The target is a DUF2007 domain-containing protein from unclassified Euryarchaeota, or possibly one domain of it. Its binding site spans strands and nearby loops, and the binder is a nanobody. All structures here are computer models of the pair, and all outcomes are predictions drawn from them, not measurements.

Target sequence: MTYYLLKPCRTATAFISTLKKARRFPLEEAAVTLKSSGFGITDLKVMLVVAGDPELTFYESGKILVKTDDEAAAKSAIDRVYGALGLSPPVEATAAA

Starting nanobody: QWQLVESGGGLVQAGGSLRLSCTASGFTVSLYVNAWYRQTAGNEREWVAFIDPYGIIDYAKSVKGRFTISRDNAKNTVYLQMNSLKPEDTAVYYCATIDYNPERGTYKDYWGQGTPVTVSS

A model of the two together, with the target as the first chain:
């Protein structure tokens, strides 16, 4: 069970994640946190571009857009960004420890 | 050569509505992030709303639920529908487009000249 819903983008080669529990991330604070976790960030003020392959876009709503056609790569990239922001799957999903 | 022209501003009574238009030339609006900002005298421009190429939309807290951003790709135009207007919405409204180049990691903002909106009490 995941804490976000992942959908392919209808109009482009990309995936969009939407958090199941609504939450706002002030972008100035999110940029600081992501930079401190080692991400390269370009601040477009209304959104953050997270450098990488695949490239991600992070929105104040917690949505993430990932420019790839590889769903597994998209999930991996999204999990790293949400993890750096302190989000994690439910305890049951991490029971592999 | 990229140009943005706002229109639709004017004088309106509190509680009223206006629709602002931002028509682009020299580029296709749907390929870029499009935003509305507003500015009162003596203050910095304040972000109001955006729509991006993937259809993701967001609003400033002060306007959420009252304002709606939209795009008509056939007319190469971005709209801001402003309902339930308040005197504090009085400002010059600017549309902006963000051209971000991921290969170079650079970006450039393009701005219209602004359209004034006055909301009388």
């Amino acid at each position: 069970m995941t804490y976000y819903l992942l959908k392919p983008c209808r109009t482009a080669t990309a995936f969009i994640s939407t958090l199941k529990k609504a939450r706002r991330f002030p972008l100035e604070e999110a940029a600081v946190t992501l930079k401190s976790s080692g991400f390269g960030i370009t601040d477009l003020k209304v959104m953050l571009v997270v450098a990488g392959d695949p490239e991600l876009t992070f929105y104040e709503s917690g949505k993430i857009l990932v420019k790839t056609d590889d769903e597994a790569a998209a999930k991996s990239a999204i999990d790293r960004v949400y993890g750096a922001l302190g989000l994690s799957p439910p305890v049951e999903a991490t029971a592999a420890a | 050569q990229w140009q943005l022209v706002e229109s639709g501003g004017g004088l309106v009574q509190a509680g009223g509505s206006l629709r602002l238009s931002c028509t682009a030339s020299g580029f296709t609006v749907s390929l870029y992030v499009n935003a509305w900002y507003r500015q009162t005298a003596g203050n910095e421009r304040e972000w109001v709303a955006f729509i991006d190429p993937y259809g993701i939309i967001d609003y400033a807290k002060s306007v959420k639920g009252r304002f709606t951003i939209s795009r008509d790709n056939a007319k190469n135009t971005v709209y801001l529908q402003m309902n339930s207007l308040k005197p504090e919405d009085t400002a010059v409204y600017y549309c902006a487009t963000i051209d971000y180049n991921p290969e170079r990691g650079t970006y450039k903002d393009y701005w219209g000249q602004g359209t004034p909106v006055t909301v009388s009490s």

The site offers nonpolar surface at target L44, V46, M47, V49, Y59 and L65, along with the charged target R24 and K67. Numbering is sequential along each chain and follows no antibody scheme. Residues belong to the binder unless marked as the target's. Each variant is built on and compared with the working design, the best one so far.

## Variant 1

In CDR2, Y54 lies against target C9, A12, L65 and K67. In CDR3, Y100 covers target T42, L44 and V49. Is Y54R/Y100M neutral for binding?

Result: No, it is predicted to be detrimental, and the starting design stays. The nanobody docks differently, with R54 finding no stable partner and M100 meeting target V46 and Y59. The two rings probably help hold the original orientation, though their roles cannot be separated here.

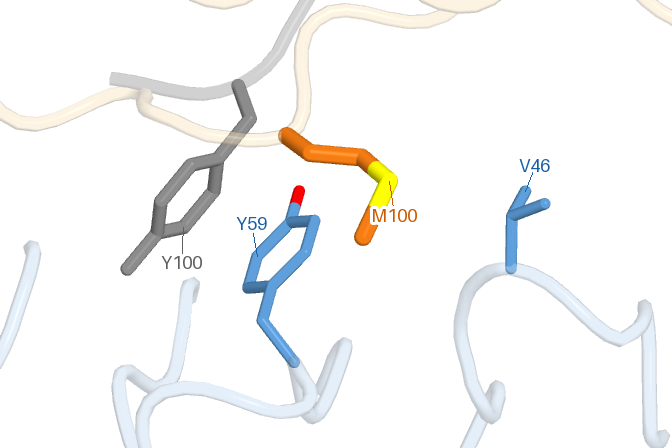
Y100M near target V46 and Y59, with the old binder laid onto the new pose (old side chain gray, new one orange, target residues blue). These views use one predicted model apiece and draw its polar contacts as dashes; the text follows the consensus of the predictions, so the two can differ.

## Variant 2

Neither L31 in CDR1 nor G55 in CDR2 keeps contact with the target. Is L31F/G55D likely to gain or lose affinity?

Result: It is predicted to gain, and it becomes the working design. F31 stays out of contact, D55 grazes target T11, and the G105 backbone gains a hydrogen bond to target T42. The benefit may come indirectly, from how the loops settle.

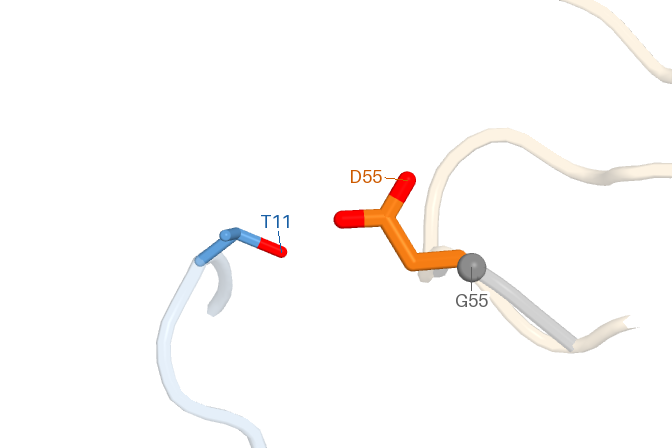
G55D beside target T11.

## Variant 3

The binder's Y59, in CDR2, just brushes target R24, while D109 in CDR3 has no lasting contact. Can Y59W/D109V out-bind the working design?

Result: No, the prediction is a tie, and neither substitution is kept. W59 still only brushes target R24 and V109 finds no partner, so these side chains seem peripheral.

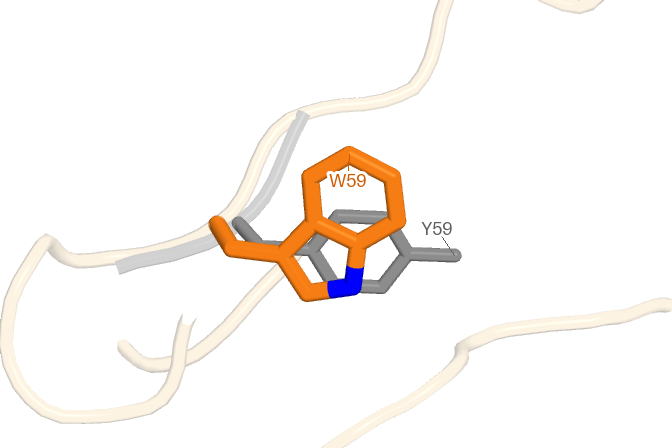
Y59W, with no target residue close enough to draw.

## Variant 4

In CDR2, F50 rests on target V46, M47 and Y59, and I56 on target I16, Y59 and L65. Y107 in CDR3 meets target L44. Is F50R/I56Y/Y107G likely to reinforce the interaction?

Result: No, it is predicted to undermine it severely. The model cannot place the nanobody reliably, so new contacts are unknown. Putting a charge against nonpolar surface, enlarging residue 56 and removing a ring could each contribute.

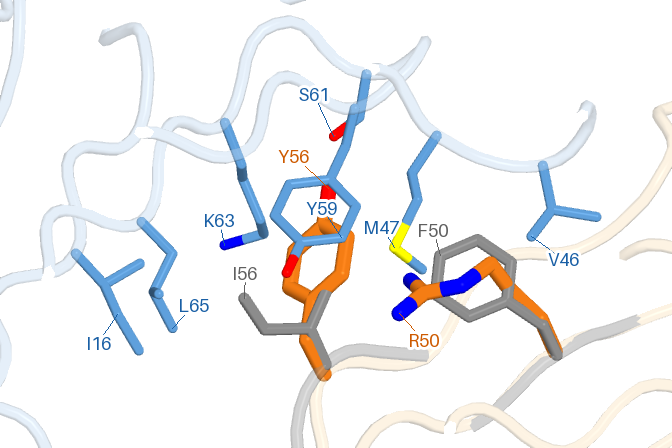
I56Y and F50R laid onto the earlier pose, with target I16, V46, M47, Y59 and L65.

## Variant 5

V33 in CDR1 touches target M47, P53 in CDR2 skims target T11, and Y54 meets target C9, A12, L65 and K67. What does V33I/P53T/Y54F do to affinity?

Result: It sharply lowers predicted affinity, despite added contacts from Y37 to target V46 and D58 to target S61. I33 keeps target M47, but T53 has no stable partner and F54 loses target C9. The missing tyrosine hydroxyl or an altered loop shape may be responsible.

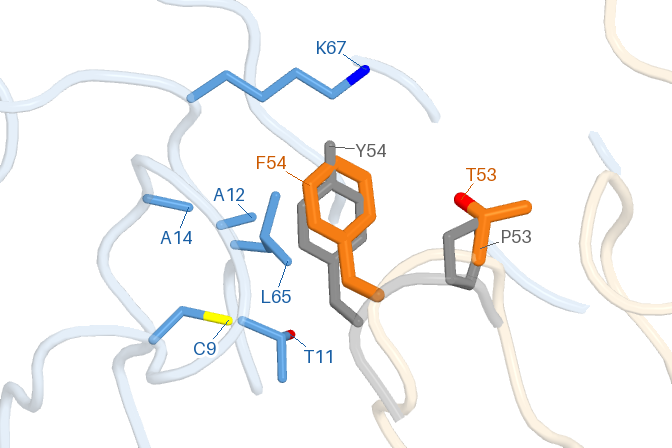
Y54F and P53T with target C9, T11, A12, A14, L65 and K67.

## Variant 6

Y100 covers target T42, L44 and V49, and the backbone of G105 in CDR3 hydrogen-bonds to target T42. If Y100F/G105P were built, would it beat the working design?

Result: Probably not; it is predicted to fall far short, with no dependable docking arrangement. Proline restricts the backbone and lacks an amide hydrogen, so it may distort CDR3. Losing the Y100 hydroxyl could also matter.

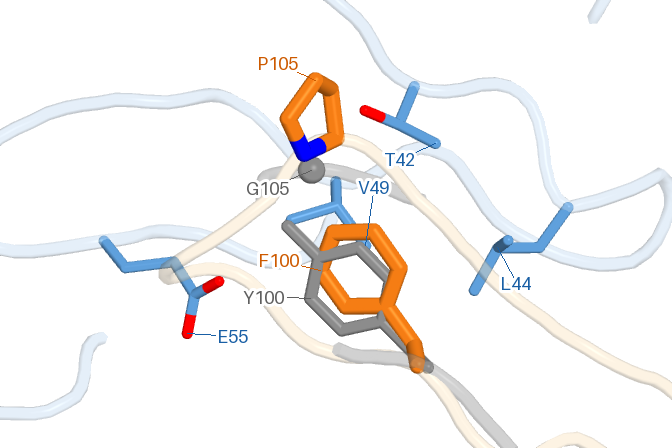
Y100F and G105P with target T42, L44, V49 and E55.

## Variant 7

F50 sits against target V46, M47 and Y59, while G105 bonds to target T42. Does F50Y/G105L leave binding unchanged?

Result: No, it is predicted to be very detrimental, and the complex becomes uncertain. A hydroxyl may be costly to bury at position 50, or CDR3 may need glycine's flexibility at 105.

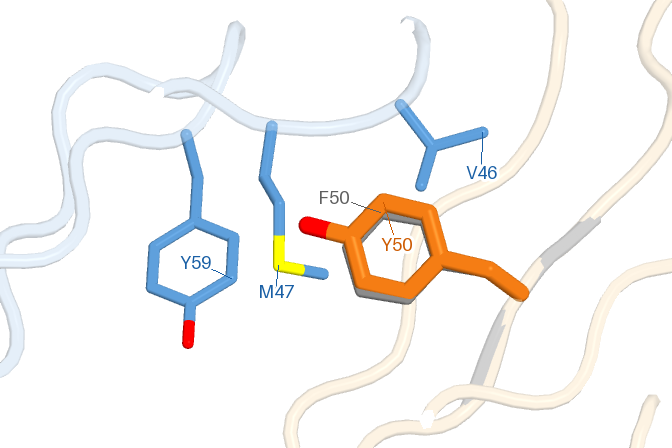
F50Y laid onto the earlier pose, with target V46, M47 and Y59.

## Variant 8

D52 in CDR2 hydrogen-bonds to target Y59, and Y100 lies across target T42, L44 and V49. Should D52I/Y100R gain or lose affinity?

Result: It is expected to lose affinity. In a changed pose, I52 only grazes target L44 and V46. R100 meets target M47, forms a salt bridge with target E55, and hydrogen-bonds to target T57 and, through the backbone, target Y59. These links apparently fail to replace the aspartate's bond and the ring's packing.

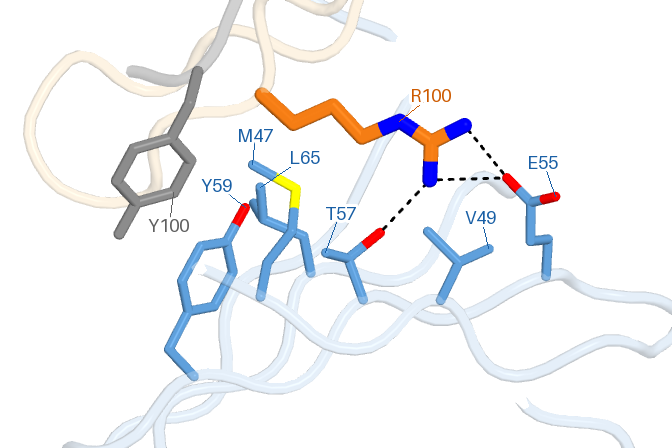
Y100R with target M47, E55, T57 and Y59, the old binder laid onto the new pose.

## Variant 9

The binder's Y59 lightly touches target R24, and Y107 leans on target L44. Can Y59P/Y107W bind better than the working design?

Result: No, it falls far short in the prediction. Both new residues keep the old contacts, but D58 loses its salt bridge to target R24. Proline may disturb the neighboring backbone, though the bulkier W107 cannot be ruled out.

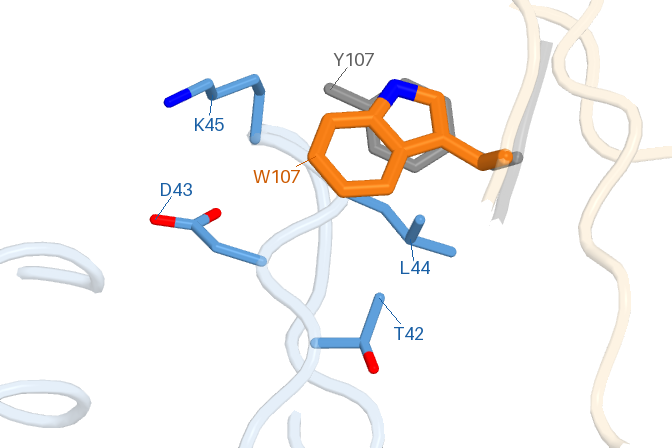
Y107W with target T42, D43, L44 and K45.

## Variant 10

F50 contacts target V46, M47 and Y59, and Y107 contacts target L44. Is the interaction likely to be strengthened by F50W/Y107M?

Result: No, it is predicted to be greatly weakened, and no trustworthy pose emerges. Tryptophan may be too large for the space at 50, and methionine may cover target L44 less well than a ring.

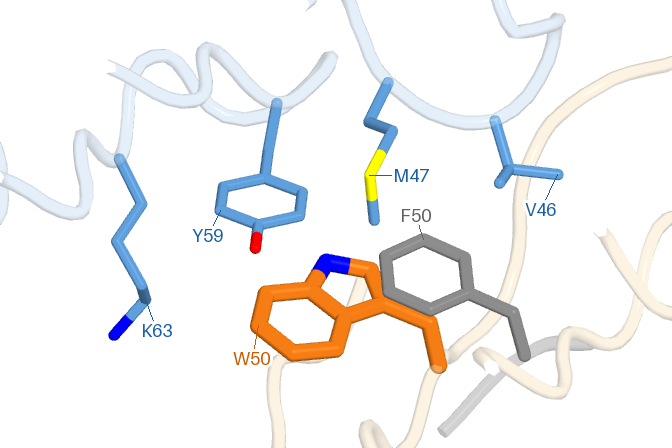
F50W with target V46, M47, Y59 and K63.

## Variant 11

P53 skims target T11, and T106 in CDR3 has no consistent partner. How does P53Q/T106S affect affinity?

Result: It raises predicted affinity, and both substitutions join the working design. Q53 still skims target T11, S106 just reaches target T42, and Y54 loses its packing against target K67. These contacts do not explain the gain.

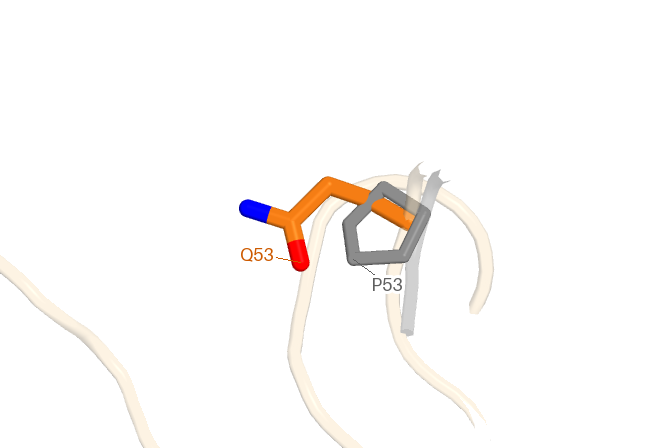
P53Q, with no target residue near enough to show.

## Variant 12

V33 touches target M47, D58 in CDR2 forms a salt bridge with target R24, and D109 makes no stable contact. Assuming V33I/D58E/D109T were made, would it beat the working design?

Result: Most likely yes, by the prediction, and all three are carried forward. I33 keeps target M47 and T109 stays free. E58 trades the salt bridge for packing against target Y59 and hydrogen bonds to the backbone and side chain of target S61.

Elsewhere, target R24 now meets K61 and the backbone of the binder's Y59, and Y54 regains target K67. I98 lets go of target L44, and G105 of target T42. Glutamate's longer reach plausibly drives the gain, but it is not tested alone.

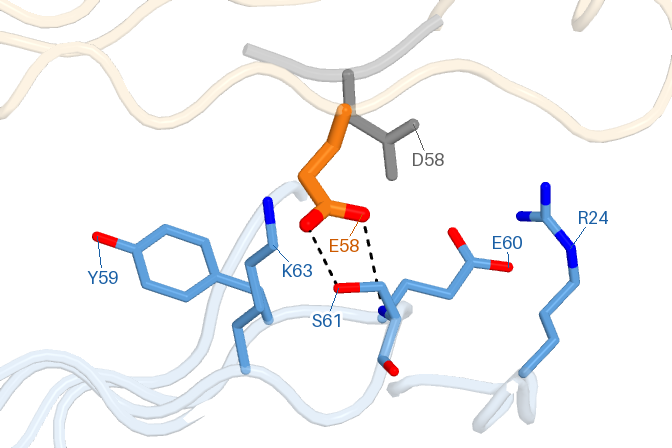
D58E with target R24, Y59, E60, S61 and K63.

## Variant 13

D52 hydrogen-bonds to target Y59, and Q53 has a glancing contact with target T11. Is D52E/Q53S a neutral change?

Result: No, modelled binding is worse. E52 lies against target M47 instead of making the bond, S53 has no regular partner, and Y54 loses a hydrogen bond to target K67. The charge is unchanged, which suggests that length matters at 52.

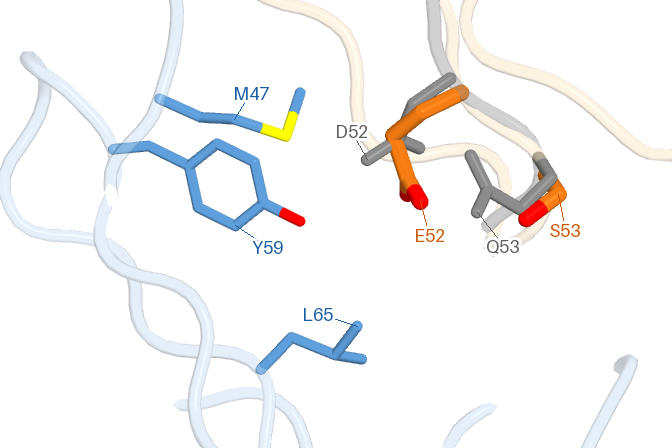
D52E and Q53S with target M47, Y59 and L65.

## Variant 14

I56 now rests on target I16 and Y59, and Y100 on target T42, L44 and V49. Is affinity likely to rise or fall with I56N/Y100N?

Result: It is predicted to fall steeply. N56 touches and hydrogen-bonds to target Y59 but loses target I16, while N100 retains only target L44. Small polar side chains probably cover these nonpolar patches poorly.

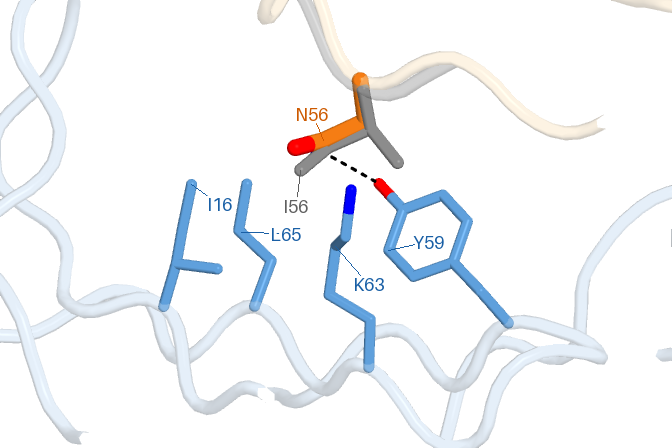
I56N with target I16, Y59, K63 and L65.

## Variant 15

F50 and I56 share target Y59, with F50 also on target V46 and M47 and I56 on target I16. Can F50P/I56W out-bind the working design?

Result: No, its computed binding is far weaker. P50 keeps only target V46, while W56 retains the old contacts and adds target K63. Gains elsewhere, including W47 against target E60, seemingly cannot make up for the lost ring at 50 or the bulk at 56.

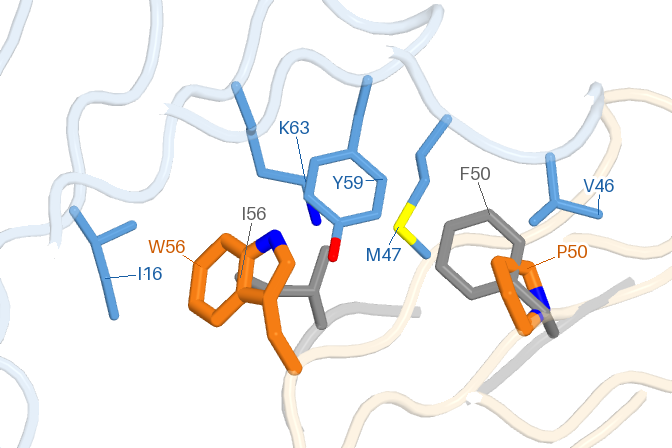
I56W and F50P with target I16, V46, M47, Y59 and K63.

## Variant 16

F50 covers target V46, M47 and Y59. Y54 lies along target C9, A12, L65 and K67, hydrogen-bonding to the last. Would F50W/Y54I reinforce the interaction?

Result: No, it is expected to undermine it badly. As in the earlier F50W variant, no reliable pose is found, consistent with crowding at 50. Isoleucine at 54 also lacks tyrosine's flat face and hydroxyl.

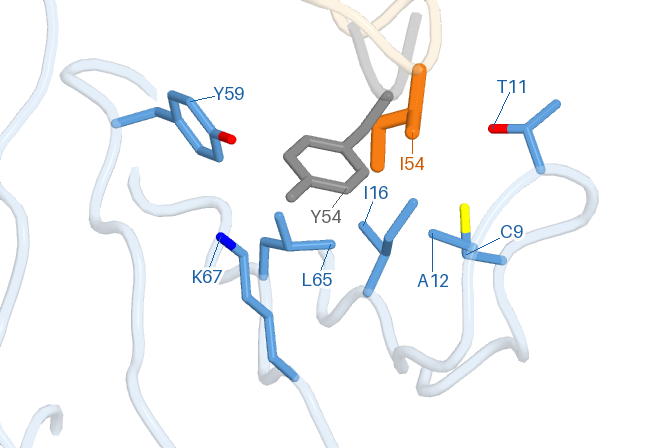
Y54I with target C9, A12, L65, K67 and their neighbors.

## Variant 17

F50 meets target V46, M47 and Y59, and I56 meets target I16 and Y59. What does F50I/I56W do to affinity?

Result: It lowers modelled affinity greatly. I50 loses target M47, and W56 exchanges target I16 for target K63. Both positions remain hydrophobic, so shape appears to matter as well.

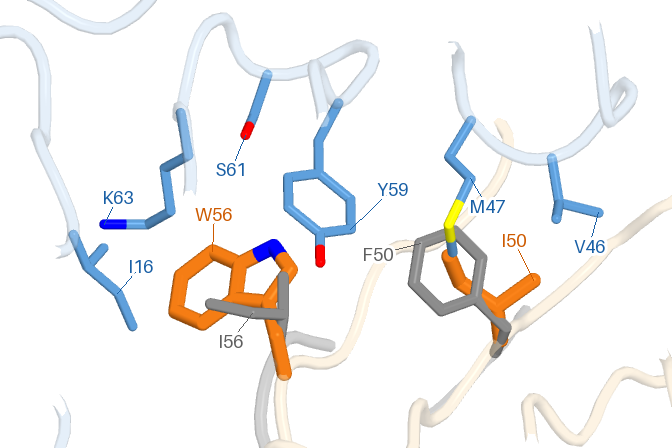
I56W and F50I with target I16, V46, M47, Y59, S61 and K63.

## Variant 18

Q53 grazes target T11, while I56 sits against target I16 and Y59. If built, would Q53L/I56Y outperform the working design?

Result: Probably not; the prediction is far worse. L53 finds no lasting partner, and Y56 adds target K63 to the old contacts. Y54 gains a backbone hydrogen bond to target T11 but loses target C9. E58 loses its bond to the target S61 backbone, and the binder's Y59 its bond to target R24. A large ring at 56 may push its neighbors out of position.

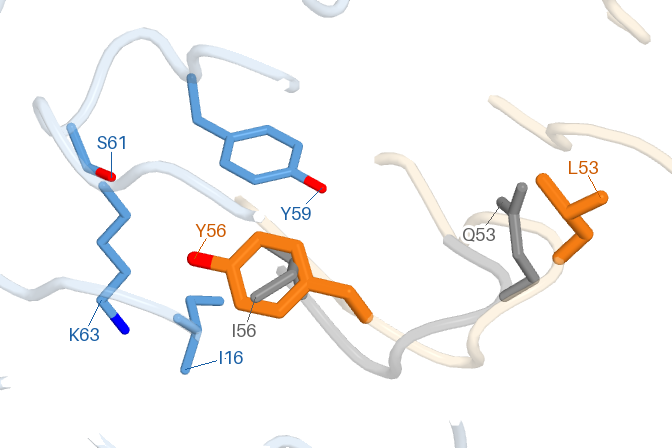
I56Y and Q53L with target I16, Y59, S61 and K63.

## Variant 19

D52 hydrogen-bonds to target Y59, while E58 lies against that residue and bonds to target S61. Is D52E/E58D neutral for binding?

Result: No, it is predicted to be highly detrimental. E52 again shifts to target M47, and D58 scarcely reaches target S61. The bonds from Y54 to target K67 and from the binder's Y59 to target R24 disappear. The loss exceeds that of D52E/Q53S, suggesting that shortening residue 58 has its own cost.

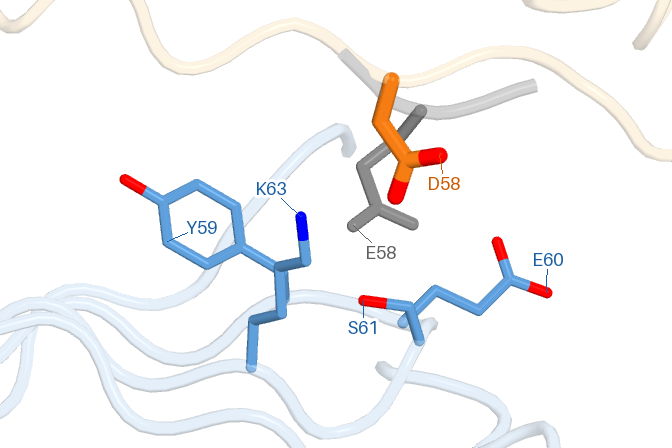
E58D with target Y59, E60, S61 and K63.

## The final design

The best design is variant 12, which carries L31F/V33I/P53Q/G55D/D58E/T106S/D109T. It is predicted to bind far better than the start, with a confidently modelled interface.

Final sequence: QWQLVESGGGLVQAGGSLRLSCTASGFTVSFYINAWYRQTAGNEREWVAFIDQYDIIEYAKSVKGRFTISRDNAKNTVYLQMNSLKPEDTAVYYCATIDYNPERGSYKTYWGQGTPVTVSS

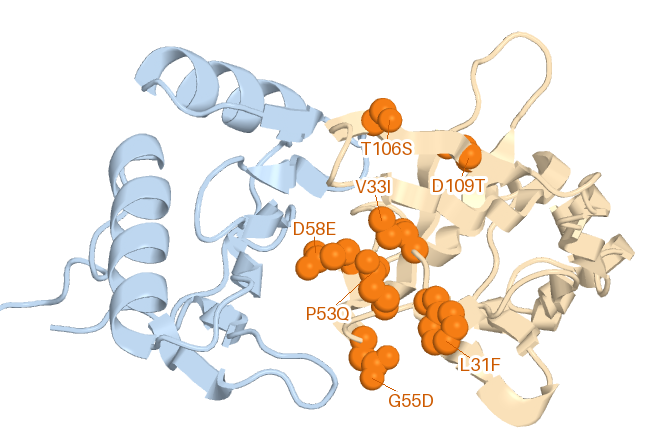
The whole final complex, with the target pale blue, the binder pale orange and side chains that differ from the start as orange spheres.

## What does this target want from a binder?

The predictions favor a closely fitted CDR2 around target Y59. That means phenylalanine at 50 against target V46 and M47, a compact isoleucine at 56 against target I16, and tyrosine at 54 spanning target C9, A12, L65 and K67. They also favor acids of particular lengths: aspartate at 52 to bond with target Y59, and glutamate at 58 to reach target S61.

Around this core, I33 and the framework's W47 supply nonpolar contact with target M47 and V46, respectively. In CDR3, tyrosines at 100 and 107 are favored over the patch around target L44.

Substitutions always come in groups here, so single-position lessons remain inferences. Still, every variant that alters 50, 52, 54, 56, 100, 105 or 107 fares worse, while the lightly engaged or free positions 31, 53, 55, 106 and 109 accept some change. The predictions argue against resizing F50, placing large rings at 56, putting charged or small polar groups on the nonpolar patches, and introducing proline at the interface.